How can a binder grip a surface that mixes acidic side chains with hydrophobic patches? Covering the patches sheds water favorably, but burying an unpaired charge is costly. This is the problem posed by a site on the putative SPP1-family phage head-tail adaptor from Clostridium.

Target sequence: MKIIDSGEFKHPIQIERLSSGVDEDNIPIEGWNDIIPNKIFRAKIKNMNGYEIIVAQGDTSINKKRFYIRYKKDLNLTTKDRIVYNKQFYNITYVSDIEEAHMYYEIVVELVN

Starting antibody Fv: VH: QVQLQESGPGLVKPSETLSLTCTVSGFSVSEYKLHWVRQAPGKGLEWLGVIYDDVSQAYNTPFTSRLTISVDTSKNQFSLKLSSVTAADTAVYYCARERGKAPAHWGQGTLVTVSS VL: EIVLTQSPDFQSVTPKEKVTITCRASQSVGNGLHWYQQKPDQSPKLLIKHASVLLSGIPSRFSGSGSGTDFTLTINSLEAEDAATYYCQQSYNHRNTFGQGTKLEIK

Co-folded model of the target and the binder:
Amino acid sequence: MKIIDSGEFKHPIQIERLSSGVDEDNIPIEGWNDIIPNKIFRAKIKNMNGYEIIVAQGDTSINKKRFYIRYKKDLNLTTKDRIVYNKQFYNITYVSDIEEAHMYYEIVVELVN
Amino acid sequence: QVQLQESGPGLVKPSETLSLTCTVSGFSVSEYKLHWVRQAPGKGLEWLGVIYDDVSQAYNTPFTSRLTISVDTSKNQFSLKLSSVTAADTAVYYCARERGKAPAHWGQGTLVTVSS
Amino acid sequence: EIVLTQSPDFQSVTPKEKVTITCRASQSVGNGLHWYQQKPDQSPKLLIKHASVLLSGIPSRFSGSGSGTDFTLTINSLEAEDAATYYCQQSYNHRNTFGQGTKLEIK
């Protein structure tokens, strides 16, 4: 597995989960919330290559991106979560702990129109 | 009691940086999410951004490249800097403390005019 | 961006009458919609959070309802002091937005 240089994690992102909870007065709230309260993640970005676009049914737009973030225990990322980056929302379509090494998450996303 | 008070220059020249400070009392700036909201004369409210303990920030999309919000815990203050201002940035600027995900305790507001 | 559209923009109202103001969101905001009152030369005042929860100290003549995209602020028996501009605001996402405002005037 290739070690990603720490300087490559330069893009700030937010990761959100659609969740239910309560406010400080125990009033039910629903909505997109930070998966960790107020946490900004630093990510490396890699755009999808032509082969990956073809496999994804020919959608060749800049709508798709690949994010790498450092591993964090108990993050529990799923495809139901989303990324906020550069004023836009991206749905997560794939997420994995690369080689199960507990070093990096690989997160593939698609722009929300 | 909870109080917020905006301060800064009332007049800023175009292309310069608008700087405002919100001084708070009755709570610590590190304990709550803090908002900046502005209102152009005769117009509606425009949300600018939110900060929590210098760790988490979100800015209204048009301001992402020009706006900085920061916290000074030692002075119990938080601040706004808006670079490259134009006449369109003329407004009353409010600071506010969040309750229940909403800006709830507001300062008096301070008018900033951008003019040559 | 989530756009909030209020209706009406202005309303001239008689004291003791029921007043209804609506806010429509361009996409669902769950219950993350809040109502503010702003009197001339004053700061906004939060009246209702999470669509329907009155804040402490707000008169019971104010109520809120709705979820998702359609929300209503109701003043059941208008008083002269209720003349103000009313704003809805959403916090469903990190980024907040305000509606354009509804101005109430007393006849």

H: and L: mark the antibody's heavy and light chains, each numbered sequentially; target residues have no prefix. All structures and binding changes come from a computer model's assessment of predicted interfaces, not from measurement. Each round mutates the current lead, and only improvements carry forward.

## Round 1

Problem: What does H:V55->I/H:R99->Q do?

Solution: Predicted affinity falls. H:V55 only grazes I40, whereas H:R99 in CDR-H3 forms a salt bridge with D25 that neutral glutamine cannot keep. That loss may matter, but the variant cannot be placed reliably.

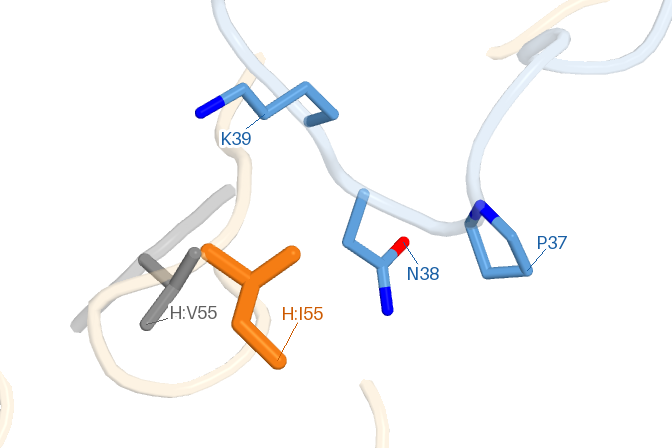
H:V55->I overlaid on the lead's pose near P37, N38 and K39, with the old side chain gray, the new orange and target residues blue. Only one of the repeated predictions is pictured each time, with dashes for its possible hydrogen bonds; some don't hold up in repeat predictions, and the text doesn't count them.

## Round 2

Problem: How does H:Y52->V/H:V55->K/L:Y92->H fare?

Solution: It is predicted to bind worse. H:Y52 rests on N38, and L:Y92 in CDR-L3 covers L18, E30, G31 and W32. Smaller side chains plausibly sacrifice this packing, though the new arrangement is uncertain.

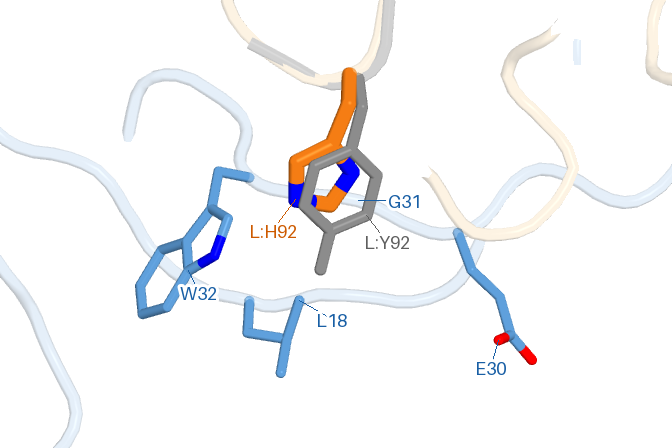
L:Y92->H overlaid on the lead's pose beside L18, E30, G31 and W32.

## Round 3

Problem: What follows from H:G100->K/L:N31->W?

Solution: The pair is predicted to be damaging. The H:G100 backbone hydrogen-bonds to E24, and L:N31 in CDR-L1 to the backbone of P28 and E30. No dependable pose emerges, but bulky replacements may disrupt these close approaches.

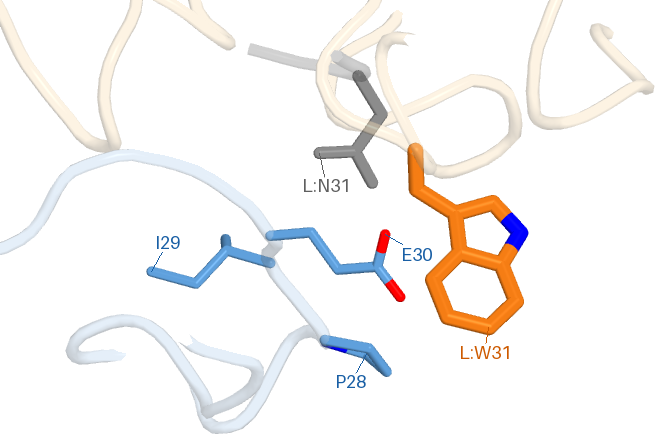
L:N31->W beside P28, I29 and E30.

## Round 4

Problem: How does H:Q57->T/L:R95->F compare?

Solution: It is predicted to bind more weakly. H:Q57 has no lasting contact, L:R95 merely brushes K87, and the variant's placement is unclear, so contacts do not explain this.

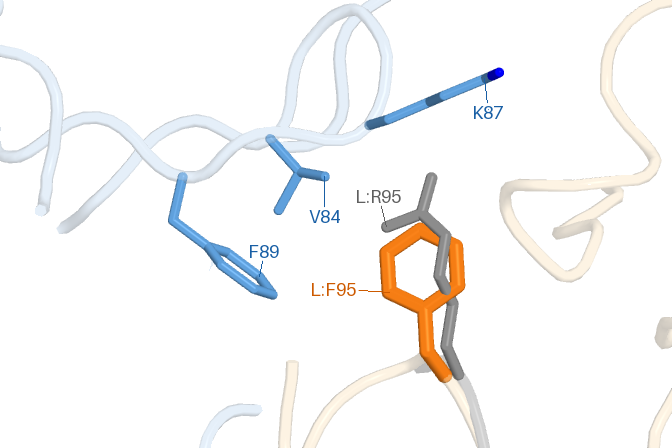
L:R95->F overlaid on the lead's pose near V84, K87 and F89.

## Round 5

Problem: What happens with H:D54->E/H:S56->Q/L:H94->R?

Solution: Predicted affinity rises, making this the current lead. In CDR-L3, L:R94 replaces histidine's hydrogen bond to E16 with salt bridges to E16 and D34, also bonding to Q14 and touching F89. A long cation seems suited to this acidic patch.

In CDR-H2, where serine only skimmed I40, H:Q56 lies against Q14, N38 and I40 and bonds to the N38 backbone. H:E54 has no stable contact. No mutation's share is isolated.

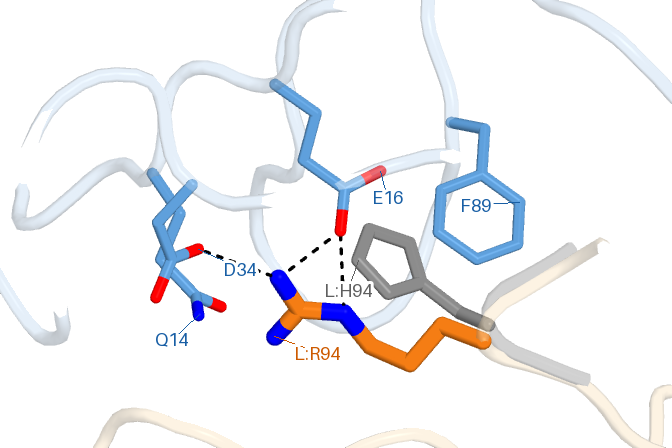
L:H94->R near Q14, E16, D34 and F89, with the old binder overlaid on the new pose.

## Round 6

Problem: What is the effect of L:K49->P/L:H50->F/L:R94->Y?

Solution: Predicted affinity falls sharply, with no reliable pose. Framework L:K49 pairs with D23 and D25, L:H50 in CDR-L2 hydrogen-bonds to D23, and L:R94 pairs with E16 and D34. The uncharged replacements probably leave these acids poorly compensated.

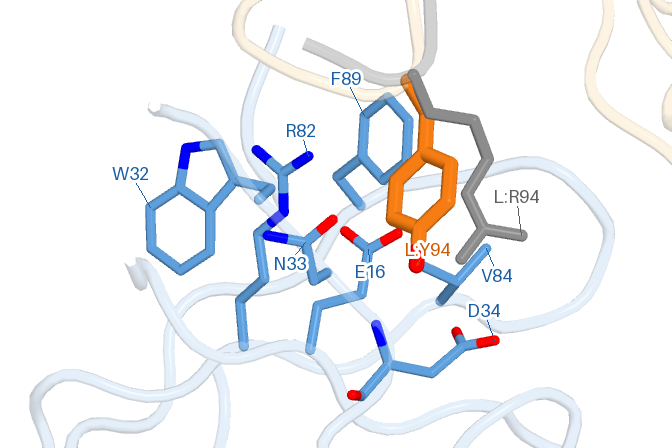
L:R94->Y overlaid on the lead's pose near E16, D34 and F89.

## Round 7

Problem: And L:H50->W/L:N93->I/L:R94->Y?

Solution: This is predicted to bind far worse. Its geometry is unresolved, but tyrosine again removes the L:R94 charge, isoleucine cannot reproduce the L:N93 hydrogen bonds to W32 and R82, and tryptophan may crowd I27 and I29.

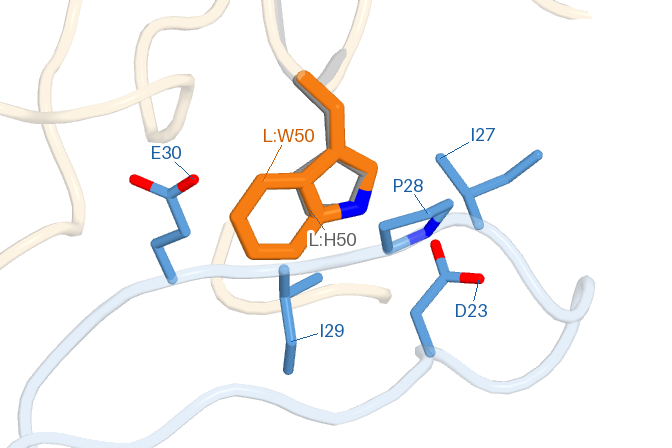
L:H50->W overlaid on the lead's pose near D23, I27 and I29.

## Round 8

Problem: Where does H:Q56->W/L:N93->Q/L:R95->Q land?

Solution: It is predicted to be tolerated, without gain, so the lead stays. H:W56 keeps Q14 and trades N38 and I40 for a hydrogen bond to D34. L:Q93 loses bonds to W32 and R82, and L:Q95 those to K87 and Q88. The D34 bond and a new H:L67 backbone bond to K87 may compensate.

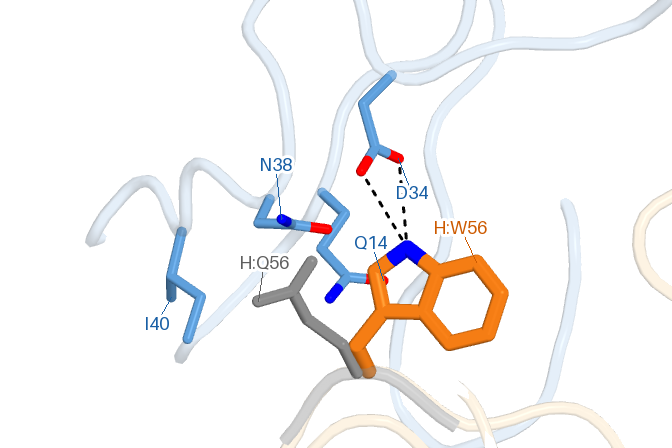
H:Q56->W among Q14, D34, N38 and I40.

## Round 9

Problem: What comes of H:V55->L/H:G100->K/L:R95->F?

Solution: The set is predicted to be severely damaging and yields no trustworthy pose. Phenylalanine cannot make the L:R95 hydrogen bonds to K87 and Q88. Leucine may disturb packing on P12 and I40, and lysine the backbone bond to E24.

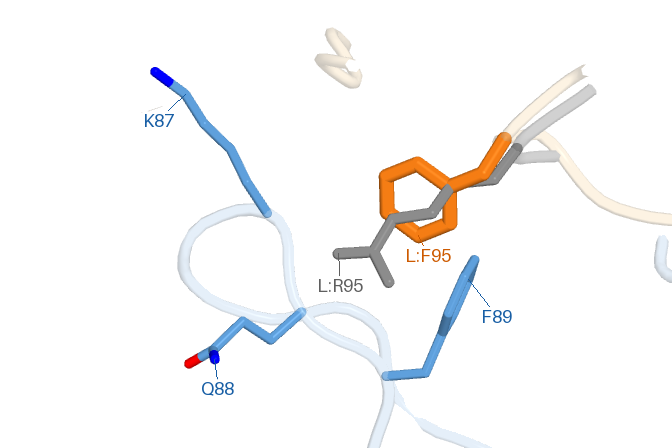
L:R95->F beside K87, Q88 and F89.

## Round 10

Problem: How does L:G30->K/L:H50->L/L:Y92->L perform?

Solution: It is predicted to bind much more weakly. The leucines remove the histidine that bonds to D23 and the ring spanning L18 and W32, while lysine adds bulk near E30. With placement uncertain, these are only possible causes.

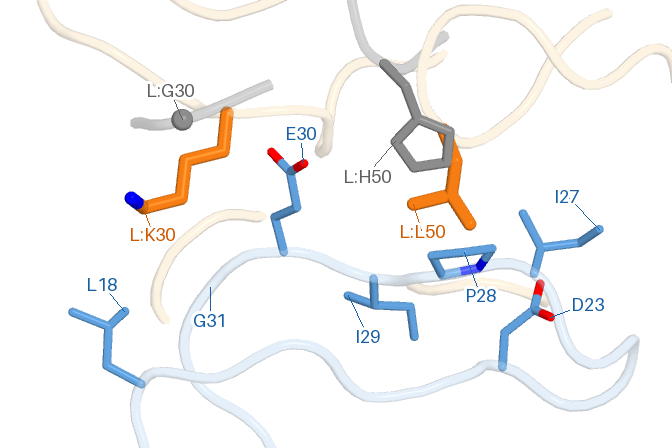
L:H50->L/L:G30->K near D23, I27, I29 and E30.

## Round 11

Problem: What does H:Y52->F/H:Q57->D do?

Solution: This CDR-H2 pair is predicted to bind far better and becomes the current lead. Lacking the hydroxyl, H:F52 meets hydrophobic I40 as well as N38. H:D57 gives up packing against K87, though its charge may favor staying nearby.

Elsewhere, H:K33 gains a salt bridge to D34 and a bond to N38, and H:D53 reaches I40, while H:Q56 loses Q14 and L:N93 its W32 bond. This suggests a resettled interface, attributable to neither mutation alone.

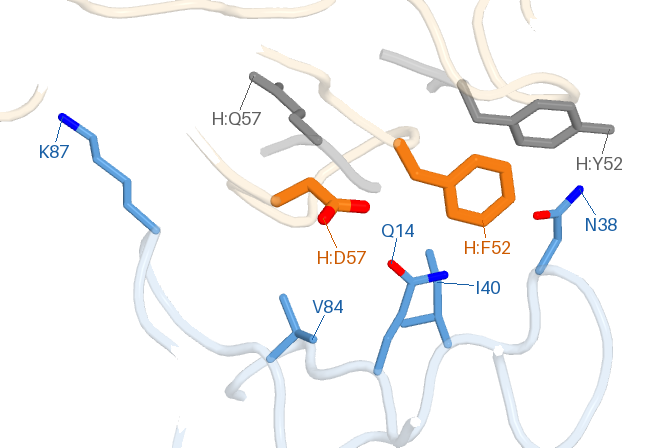
H:Y52->F/H:Q57->D with Q14, N38, I40, V84 and K87.

## Round 12

Problem: What about H:E98->R/H:A104->D/L:L55->V?

Solution: The trio is predicted to be advantageous and gives the next lead. None of these CDR-H3 and CDR-L2 positions steadily touches the target before or after, so the effect is presumably indirect. The H:T64 backbone gains a bond to K87 and L:K49 meets I27, while the H:K33 bond to N38 is among the losses.

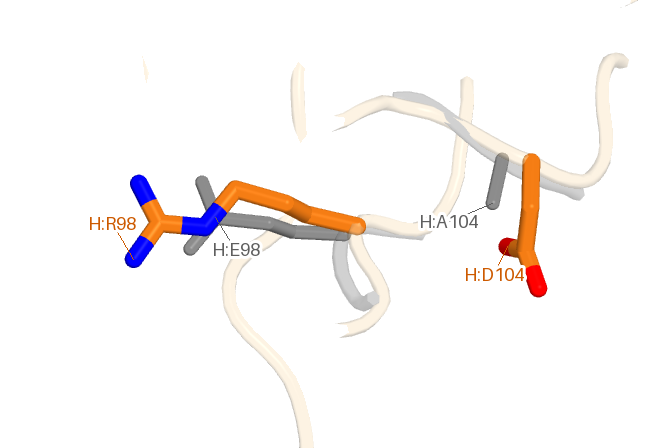
H:E98->R/H:A104->D, with no target residue close enough to draw.

## Round 13

Problem: What results from the reversions H:E54->D/H:Q56->S/H:R98->E?

Solution: Predicted affinity holds about level, and the lead stays. Shorter H:D54 loses the P12 packing and R42 salt bridge that glutamate now makes, and H:S56 exchanges K87 for Q14. Restored hydrogen bonds elsewhere, to N38, D23 and R82, may balance this.

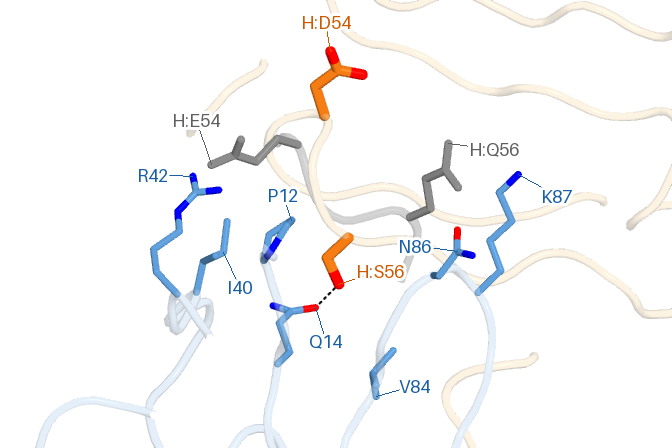
H:Q56->S/H:E54->D near P12, Q14, R42 and K87.

## Round 14

Problem: How does H:K33->R/L:G32->F/L:R94->W fare?

Solution: It is predicted to bind much worse, and its pose is unsettled. Tryptophan cannot form the L:R94 salt bridges to E16 and D34. Arginine may alter the CDR-H1 pairing with D34, and phenylalanine may crowd E30.

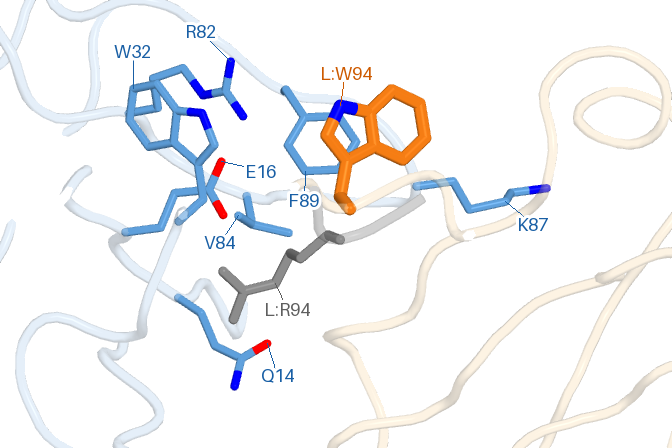
L:R94->W overlaid on the lead's pose near E16, V84 and F89.

## Round 15

Problem: What follows from H:R99->H/L:G30->I/L:H50->W?

Solution: Predicted affinity falls steeply. Mostly neutral histidine is probably a poor substitute in the H:R99 salt bridge to D25, and the larger light-chain residues may not fit against E30, I27 and I29. No firm pose confirms this.

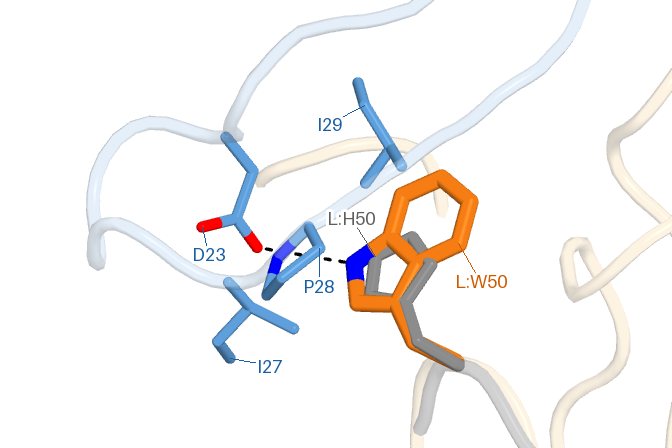
L:H50->W beside D23, I27, P28 and I29.

## Round 16

Problem: What happens with H:K33->S/L:G32->A/L:Y92->F?

Solution: These mutations are predicted to be highly damaging, leaving the binding mode unclear. Serine forfeits the D34 salt bridge, a plausible cause, although the added methyl near E30 and the lost L:Y92 hydroxyl could contribute.

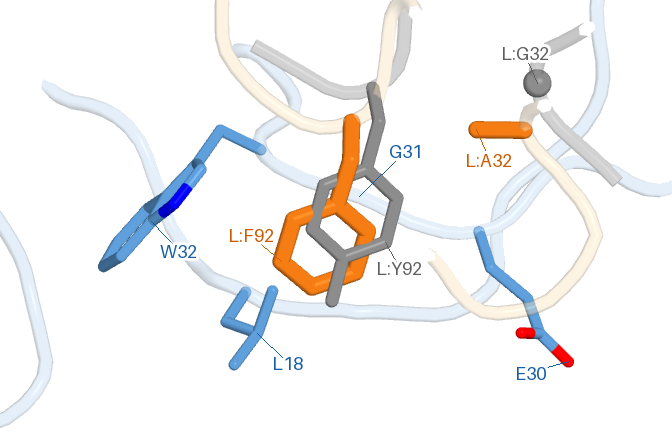
L:Y92->F/L:G32->A near L18, E30, G31 and W32.

## Round 17

Problem: How does H:F52->Y/H:G100->N/L:Y92->F compare?

Solution: It is predicted to bind worse, which the contacts do not readily explain. Both rings keep their partners, and H:N100 retains E24 while adding D23 and D25. Burying extra polar groups, or losing L:N31 packing on E30 and L:K49 packing on I27, might outweigh those gains.

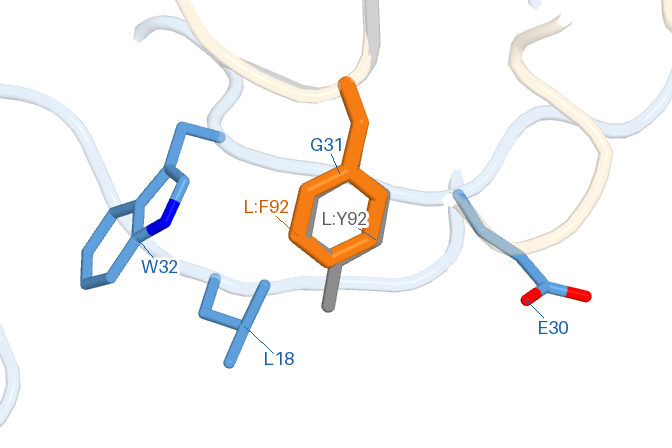
L:Y92->F against L18, E30, G31 and W32.

## What the predictions favor

The best design combines rounds 5, 11 and 12. It is predicted to bind far more tightly than the start, with moderate confidence in its interface.

Final sequence: VH: QVQLQESGPGLVKPSETLSLTCTVSGFSVSEYKLHWVRQAPGKGLEWLGVIFDEVQDAYNTPFTSRLTISVDTSKNQFSLKLSSVTAADTAVYYCARRRGKAPDHWGQGTLVTVSS VL: EIVLTQSPDFQSVTPKEKVTITCRASQSVGNGLHWYQQKPDQSPKLLIKHASVLVSGIPSRFSGSGSGTDFTLTINSLEAEDAATYYCQQSYNRRNTFGQGTKLEIK

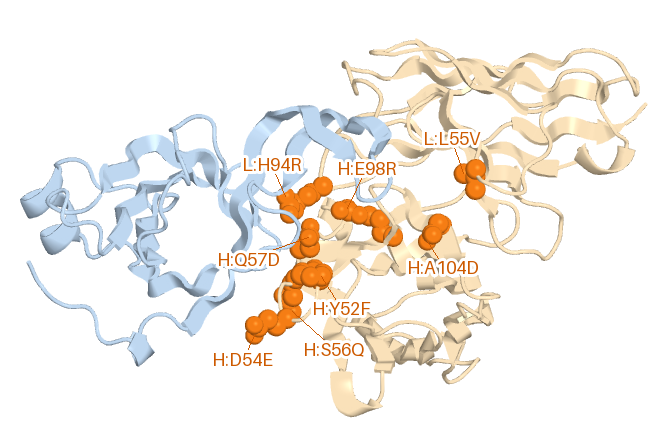
The final complex, with the target pale blue, the binder pale orange and mutated side chains as orange spheres.

The predictions favor cations facing the target's acids: H:K33 at D34, L:R94 at E16 and D34, and H:R99 and L:K49 at D25. They favor rings for packing, with H:F52 on N38 and I40, L:H50 on I27 and I29, and L:Y92 across L18, E30 and G31. Hydrogen-bond donors at L:N31 and L:R95 engage the target's backbone, and aspartate at H:57 does well alongside H:F52.

Position H:56 appears permissive, accepting serine, glutamine or tryptophan in the combinations tried. Because mutations always come in groups, individual roles remain inferences. Still, the predictions argue against neutralizing the interface cations, replacing L:H50 or L:Y92, or enlarging H:G100, L:G30 and L:G32.